Nanobody design against a Bacteroidota DUF721 domain-containing protein

Target sequence: MKFNLEEFKRSSDNQPLKEVMERMFHVYRLESKLQEVDLIEAWPKLMGPAVAHRTQKIFLKGSVLHVQIDSSVAREELAKGKQIIIDRLNTYAGKTLISDLWFS

Starting nanobody: QVQLVETGGGLVQAGGSLRLSCAASGNISLIFYMGWYRQAPGKQRELVAAIWLFGTTEYADSVQGRFTISRDNAKNAVYLQMNSLTPEDTAVYFCNAETLGLTPDDDAQDYWGQGTQVTVSS

Predicted structure:
Amino acid sequence: MKFNLEEFKRSSDNQPLKEVMERMFHVYRLESKLQEVDLIEAWPKLMGPAVAHRTQKIFLKGSVLHVQIDSSVAREELAKGKQIIIDRLNTYAGKTLISDLWFS
Amino acid sequence: QVQLVETGGGLVQAGGSLRLSCAASGNISLIFYMGWYRQAPGKQRELVAAIWLFGTTEYADSVQGRFTISRDNAKNAVYLQMNSLTPEDTAVYFCNAETLGLTPDDDAQDYWGQGTQVTVSS
């Protein structure tokens, strides 16, 4: 049986349930944002000084981590090791947070 | 627990060649980046050459075409062949190696050698 949100609202006190659901979604978004910030701030310690010094910007868009690297040499090398890096980042996060890396 | 040991420094006349060697000893995780840096008196330490895990290399403009970096992954060693040396190449040369932390409990580790003196006389 699939859960029907509209049917559930009609059979329960509509306002308390809606407020609980809205609060849960807000907390989830805050938790996800904190995980994103924590991952981005961990980038230097996970990748080391050589990579960190060449990193200009880093941000998450969806499940794709965007990393601006100011060295074409480093960018080429990181692209070759993409899956190793994804695995390391997700291990640090404790879940599959990153599905792909985009080096620019 | 990990030590980098540089060898091959010394005194050489301008136009000469030297080969620097650096080997990492101890139980080392994956070494992602190996490089040579140098520091002349009164100057900042600068990158000379680097070689990445998959063999990609980079060189300072001042040494491009004269110096060649290479690595031996089986020995965890890096080499710097220095040709056509000039007195401006005189400096202490430092070996650097960086690991990736591949387990949940490891951060990347950054290792430096003690340095080896290269002196190029005119």

The site is mostly helical. The binder's CDR1 and CDR2 meet target A50, V51, R54 and the stretch from V73 to G81, while CDR3 reaches K45, M47, P49, A50, R88 and T91. Numbering is sequential along each chain, not an antibody scheme.

All structures and outcomes here are computed, and none is measured. Each round applies one or more swaps to the parent, the best design so far, and is compared with it.

Round 1. T57A shortens a CDR2 residue that only grazes target V73. Predicted affinity is higher, and this design becomes the parent. A57 also just grazes V73, but binder T56 gains a backbone hydrogen bond to target E77, and binder L30 now meets target I84. The benefit may be indirect, through how the loops settle.

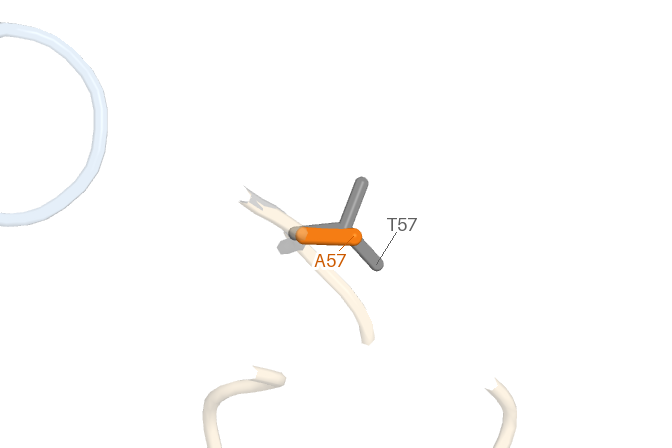
T57A, with no target residue near enough to draw; close-ups show old side chains in gray, new ones in orange and target residues in blue. Dashes in these pictures mark polar contacts in a single prediction; the description keeps to bonds found in a majority of the models.

Round 2. Y33R replaces a CDR1 tyrosine resting on target A50. The design ranks worse. R33 lies near target R54, and binder W52 loses its packing on that arginine. Repulsion between the positive charges is a likely cause.

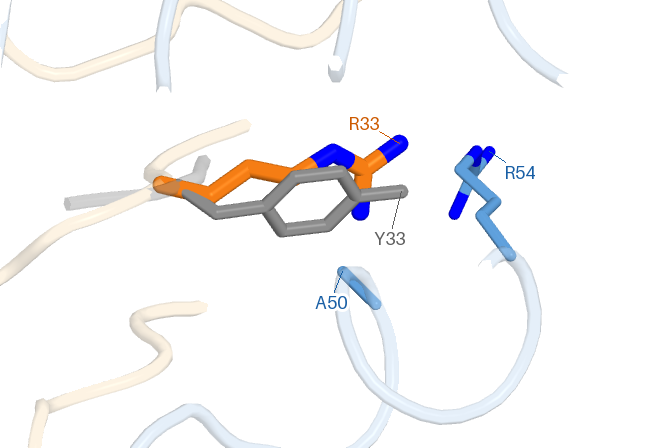
Y33R with target A50 and R54.

Round 3. F54L removes a CDR2 ring that lies against target E77, K80 and G81, at a position whose backbone hydrogen-bonds to E77. Predicted affinity is much lower. Leucine keeps the bond but misses G81, and binder L30 leaves target I84. Glycine exposes the helix surface, which a flat ring probably covers better than a branched chain.

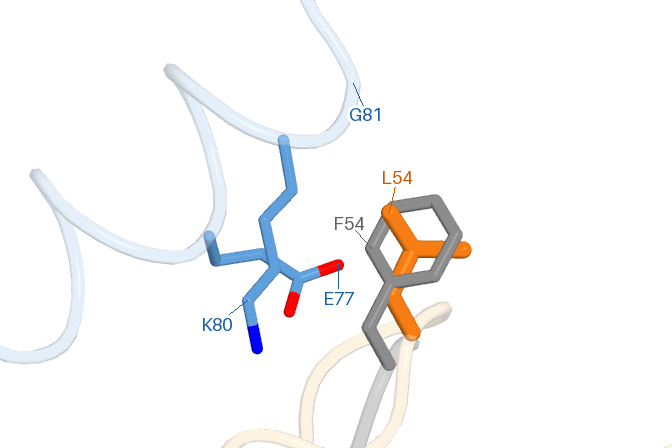
F54L with target E77, K80 and G81.

Round 4. T56L replaces a CDR2 threonine that touches target V73 and E77, hydrogen-bonding to E77 through both side chain and backbone. The modelled interface deteriorates. Leucine packs on target E76 and E77 without those bonds, which suggests that this acidic spot needs a polar partner.

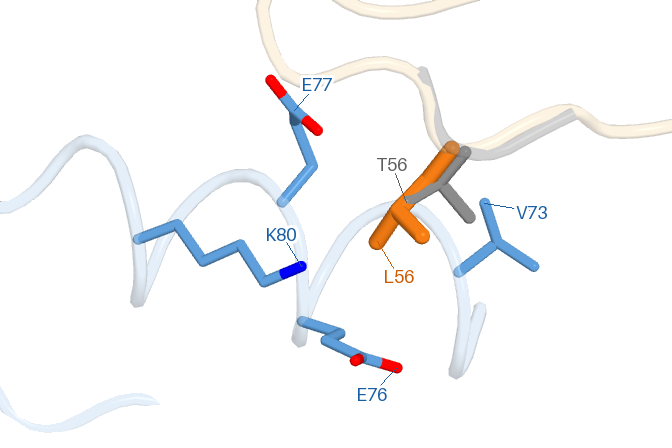
T56L with target V73, E76, E77 and K80.

Round 5. F54W enlarges the binder's ring over target E77, K80 and G81. It comes out behind in the prediction. Tryptophan keeps the same partners and the backbone bond, though binder L30 again leaves target I84. The contacts offer no clear explanation, but the larger ring may fit less comfortably.

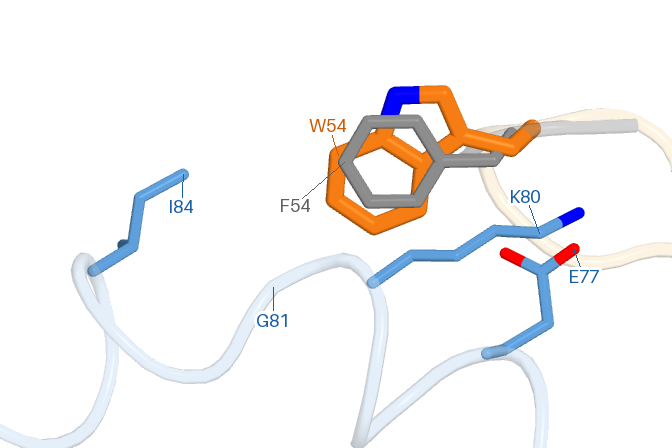
F54W with target E77, K80, G81 and I84.

Round 6. F32L and P104T change a CDR1 ring packed on target V51 and L78 and a CDR3 proline on target T91. The predicted effect is negative. L32 only brushes target M47 and V51, T104 shifts to target Y92, and binder D106 loses its backbone bond to target R88. This round cannot apportion the cost between the swaps.

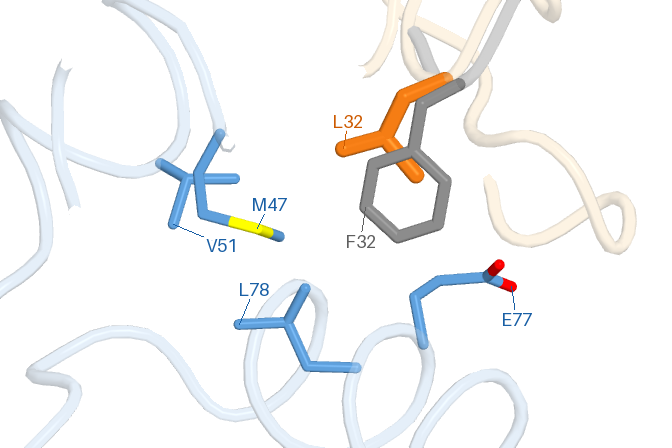
F32L with target M47, V51, E77 and L78.

Round 7. F32L is paired with E98D. Binder F32 sits on target V51 and L78, while E98, in CDR3, packs on target P49 and A50 and hydrogen-bonds to the A50 backbone. The ranking hardly moves, and the parent stays. L32 again makes only light contact, and D98 keeps the bond and P49. Since F32L is tolerated here, suspicion in round 6 shifts toward P104T, though that swap is not tested alone.

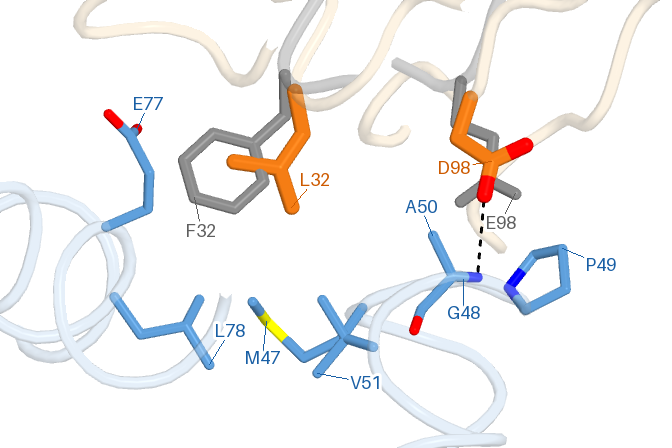
E98D and F32L with target M47, P49, A50, V51 and L78.

Round 8. E58I replaces a CDR2 glutamate that forms a salt bridge with target R54 and touches target V73. The design ranks far worse. The model gives no reliable placement for the binder. Isoleucine cannot pair with arginine, so the salt bridge probably helps to anchor the complex.

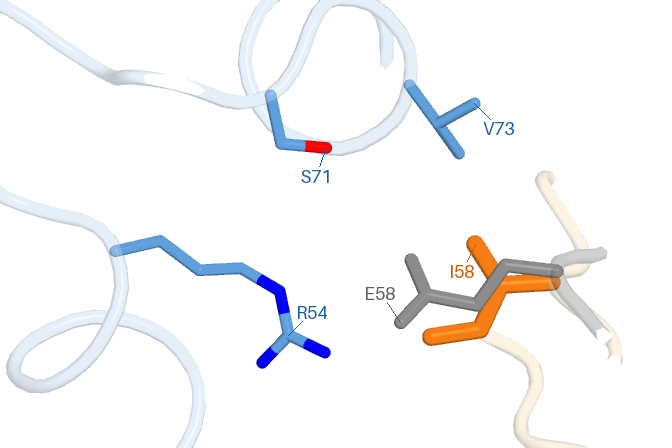
E58I with target R54, S71 and V73.

Round 9. Y33K and E98R put positive charges in place of the binder's tyrosine on target A50 and its glutamate on target P49 and A50. Predicted affinity is far lower. The binder docks differently, with K33 lacking a stable partner and R98 forming a salt bridge to target E77. That bridge evidently does not make up for the original fit, but neither swap can be blamed individually.

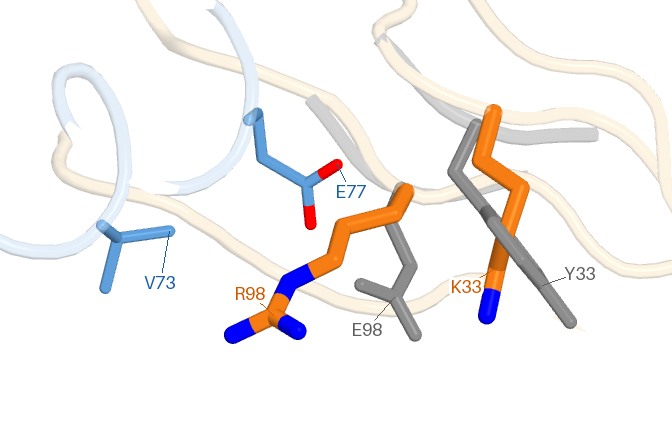
E98R and Y33K with target V73 and E77, the old binder overlaid on the new pose.

Round 10. G101D adds an acid at a CDR3 position whose backbone hydrogen-bonds to target R88. The prediction is essentially unchanged, so the swap is dropped. The bond persists, and binder L100 and P104 now pack on R88. No salt bridge appears, which may be why the charge adds nothing.

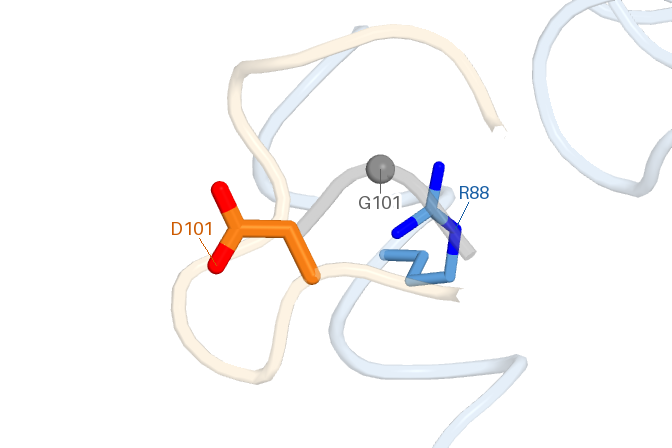
G101D with target R88.

Round 11. A108Q lengthens a CDR3 residue that touches target M47 and shares a backbone-to-backbone hydrogen bond with target K45. It ranks level with the parent, which is retained. Q108 finds no lasting contact, and binder D106 and D107 release target R88 and K45. This end of the loop seems to contribute little.

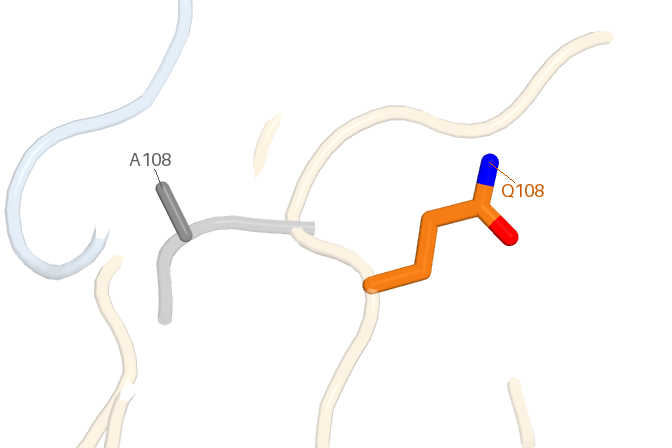
A108Q, with the old binder overlaid on the new pose and no target residue near enough to draw.

Round 12. E98Y puts an aromatic ring where the binder's glutamate meets target P49 and bonds to the A50 backbone. The predicted effect is strongly negative. No trustworthy pose emerges. Tyrosine is probably too bulky here and cannot reproduce the carboxylate's hydrogen bond.

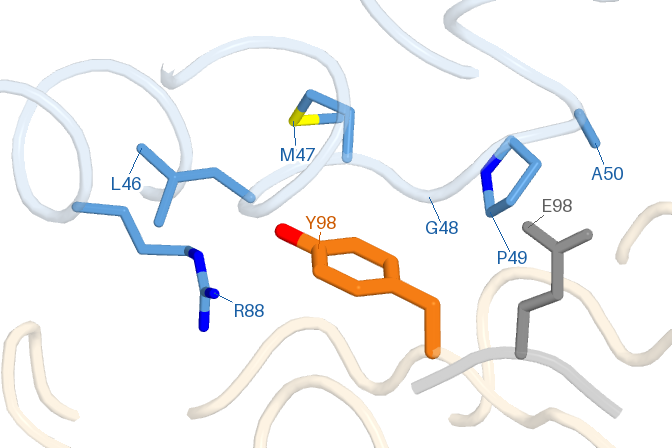
E98Y with target M47, G48, P49, A50 and R88.

Round 13. E98D, on its own, shortens the same acid beside target P49 and A50. Predicted affinity is about the same, and the parent stands. Aspartate gives up packing on A50 but keeps P49 and the hydrogen bond. The acidic group appears to matter more than its reach.

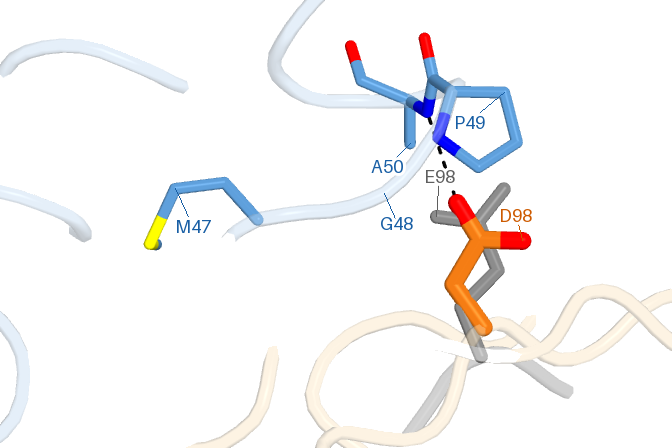
E98D with target M47, G48, P49 and A50.

Round 14. W52V shrinks a CDR2 tryptophan that contacts target A50, V51, R54, A74 and E77. The variant comes out far behind in the prediction. Its placement is uncertain. Valine probably leaves empty the space where the broad indole ring spans two helical segments.

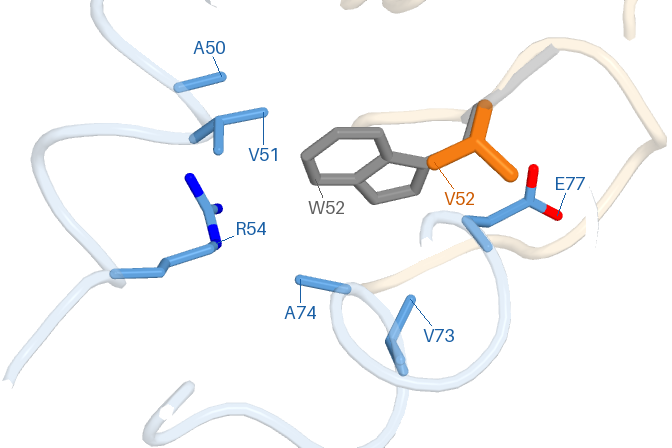
W52V with target A50, V51, R54, A74 and E77, the variant overlaid on the earlier pose.

Round 15. F32I puts a branched chain in place of the binder's ring on target V51 and L78. The predicted effect is neutral, and the swap is not kept. Like leucine, isoleucine only skims target M47 and V51, while binder L100 and P104 settle against target R88. The ring seems dispensable.

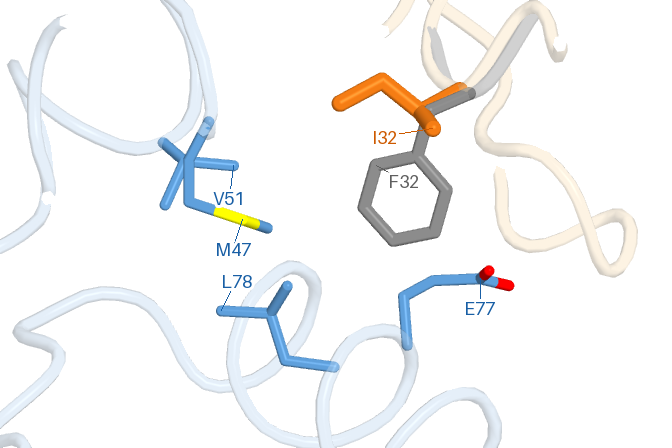
F32I with target M47, V51, E77 and L78.

Round 16. F54Y and T56N alter the binder's ring over target E77, K80 and G81 and its threonine that touches target V73 and bonds to E77. The modelled interface improves, making this the new parent. Y54 keeps the phenylalanine's contacts, N56 packs on target E76 and still hydrogen-bonds to E77, and binder E58 gains a hydrogen bond to target S71. Both swaps preserve the local chemistry, but their contributions cannot be separated. Binder L30 leaves target I84 here too, so that contact appears unnecessary.

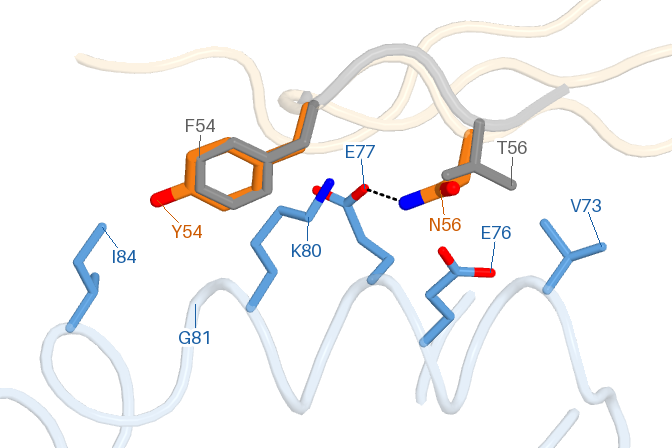
F54Y and T56N with target V73, E76, E77, K80 and G81.

Round 17. L100W enlarges a CDR3 leucine that packs on target M47. The design ranks better and takes over as parent. W100 hydrogen-bonds to the M47 backbone and packs against target M47, I84, I85 and R88, although binder T103 loses a backbone bond to R88. The indole likely fills a largely hydrophobic patch that leucine only partly covered, while its NH offers a donor.

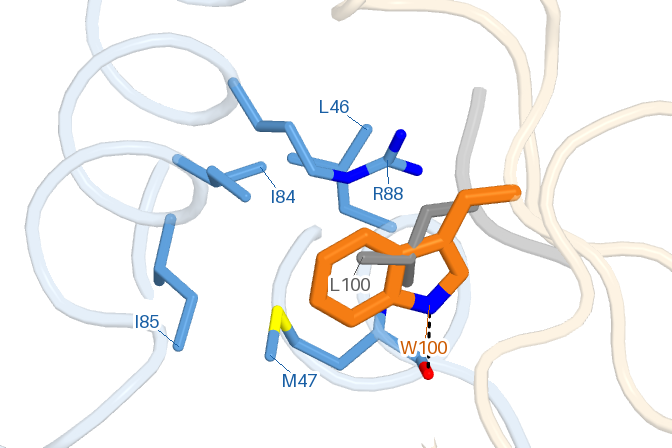
L100W with target M47, I84, I85 and R88.

Round 18. D106R and A108K introduce positive charges at CDR3 positions whose backbones bond to target R88 and K45, respectively. Predicted affinity holds steady, and the parent is kept. Neither new residue stays in contact, and binder D107 leaves target K45. As in round 11, these peripheral contacts look expendable.

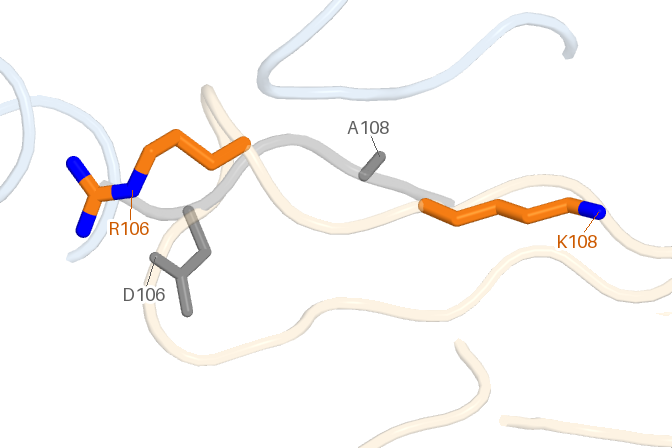
A108K and D106R, with the old binder overlaid on the new pose and no target residue near enough to draw.

The best design overall comes from round 17 and carries F54Y, T56N, T57A and L100W. It ranks far better than the start, with a confidently modelled interface.

Final nanobody: QVQLVETGGGLVQAGGSLRLSCAASGNISLIFYMGWYRQAPGKQRELVAAIWLYGNAEYADSVQGRFTISRDNAKNAVYLQMNSLTPEDTAVYFCNAETWGLTPDDDAQDYWGQGTQVTVSS

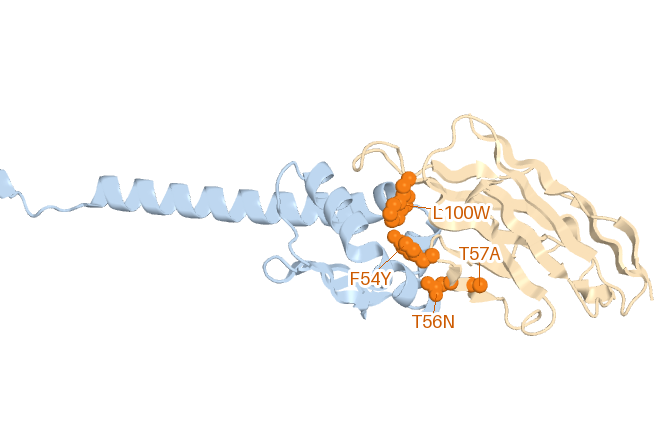
The final complex, with the target in pale blue, the binder in pale orange and the side chains changed from the start as orange spheres.

The predictions favor a binder anchored by CDR2 and the first part of CDR3. In CDR2, they favor W52 spanning target A50, V51 and A74, a single aromatic ring at binder position 54 over target K80 and G81, a small hydrogen-bonding residue at 56 for target E77, and E58 opposite target R54. Alanine is preferred to threonine at binder position 57. In CDR3, they favor either acid at 98 for the target's A50 backbone, and tryptophan at 100 against target M47, I84 and I85.

Binder positions 32, 101, 106 and 108 appear more forgiving. The changes to avoid in the binder, on these predictions, are positive charge at 33 near target R54, a small residue at 52, leucine or tryptophan at 54, aliphatic replacements at 56 or 58, and a bulky residue in place of the acid at 98.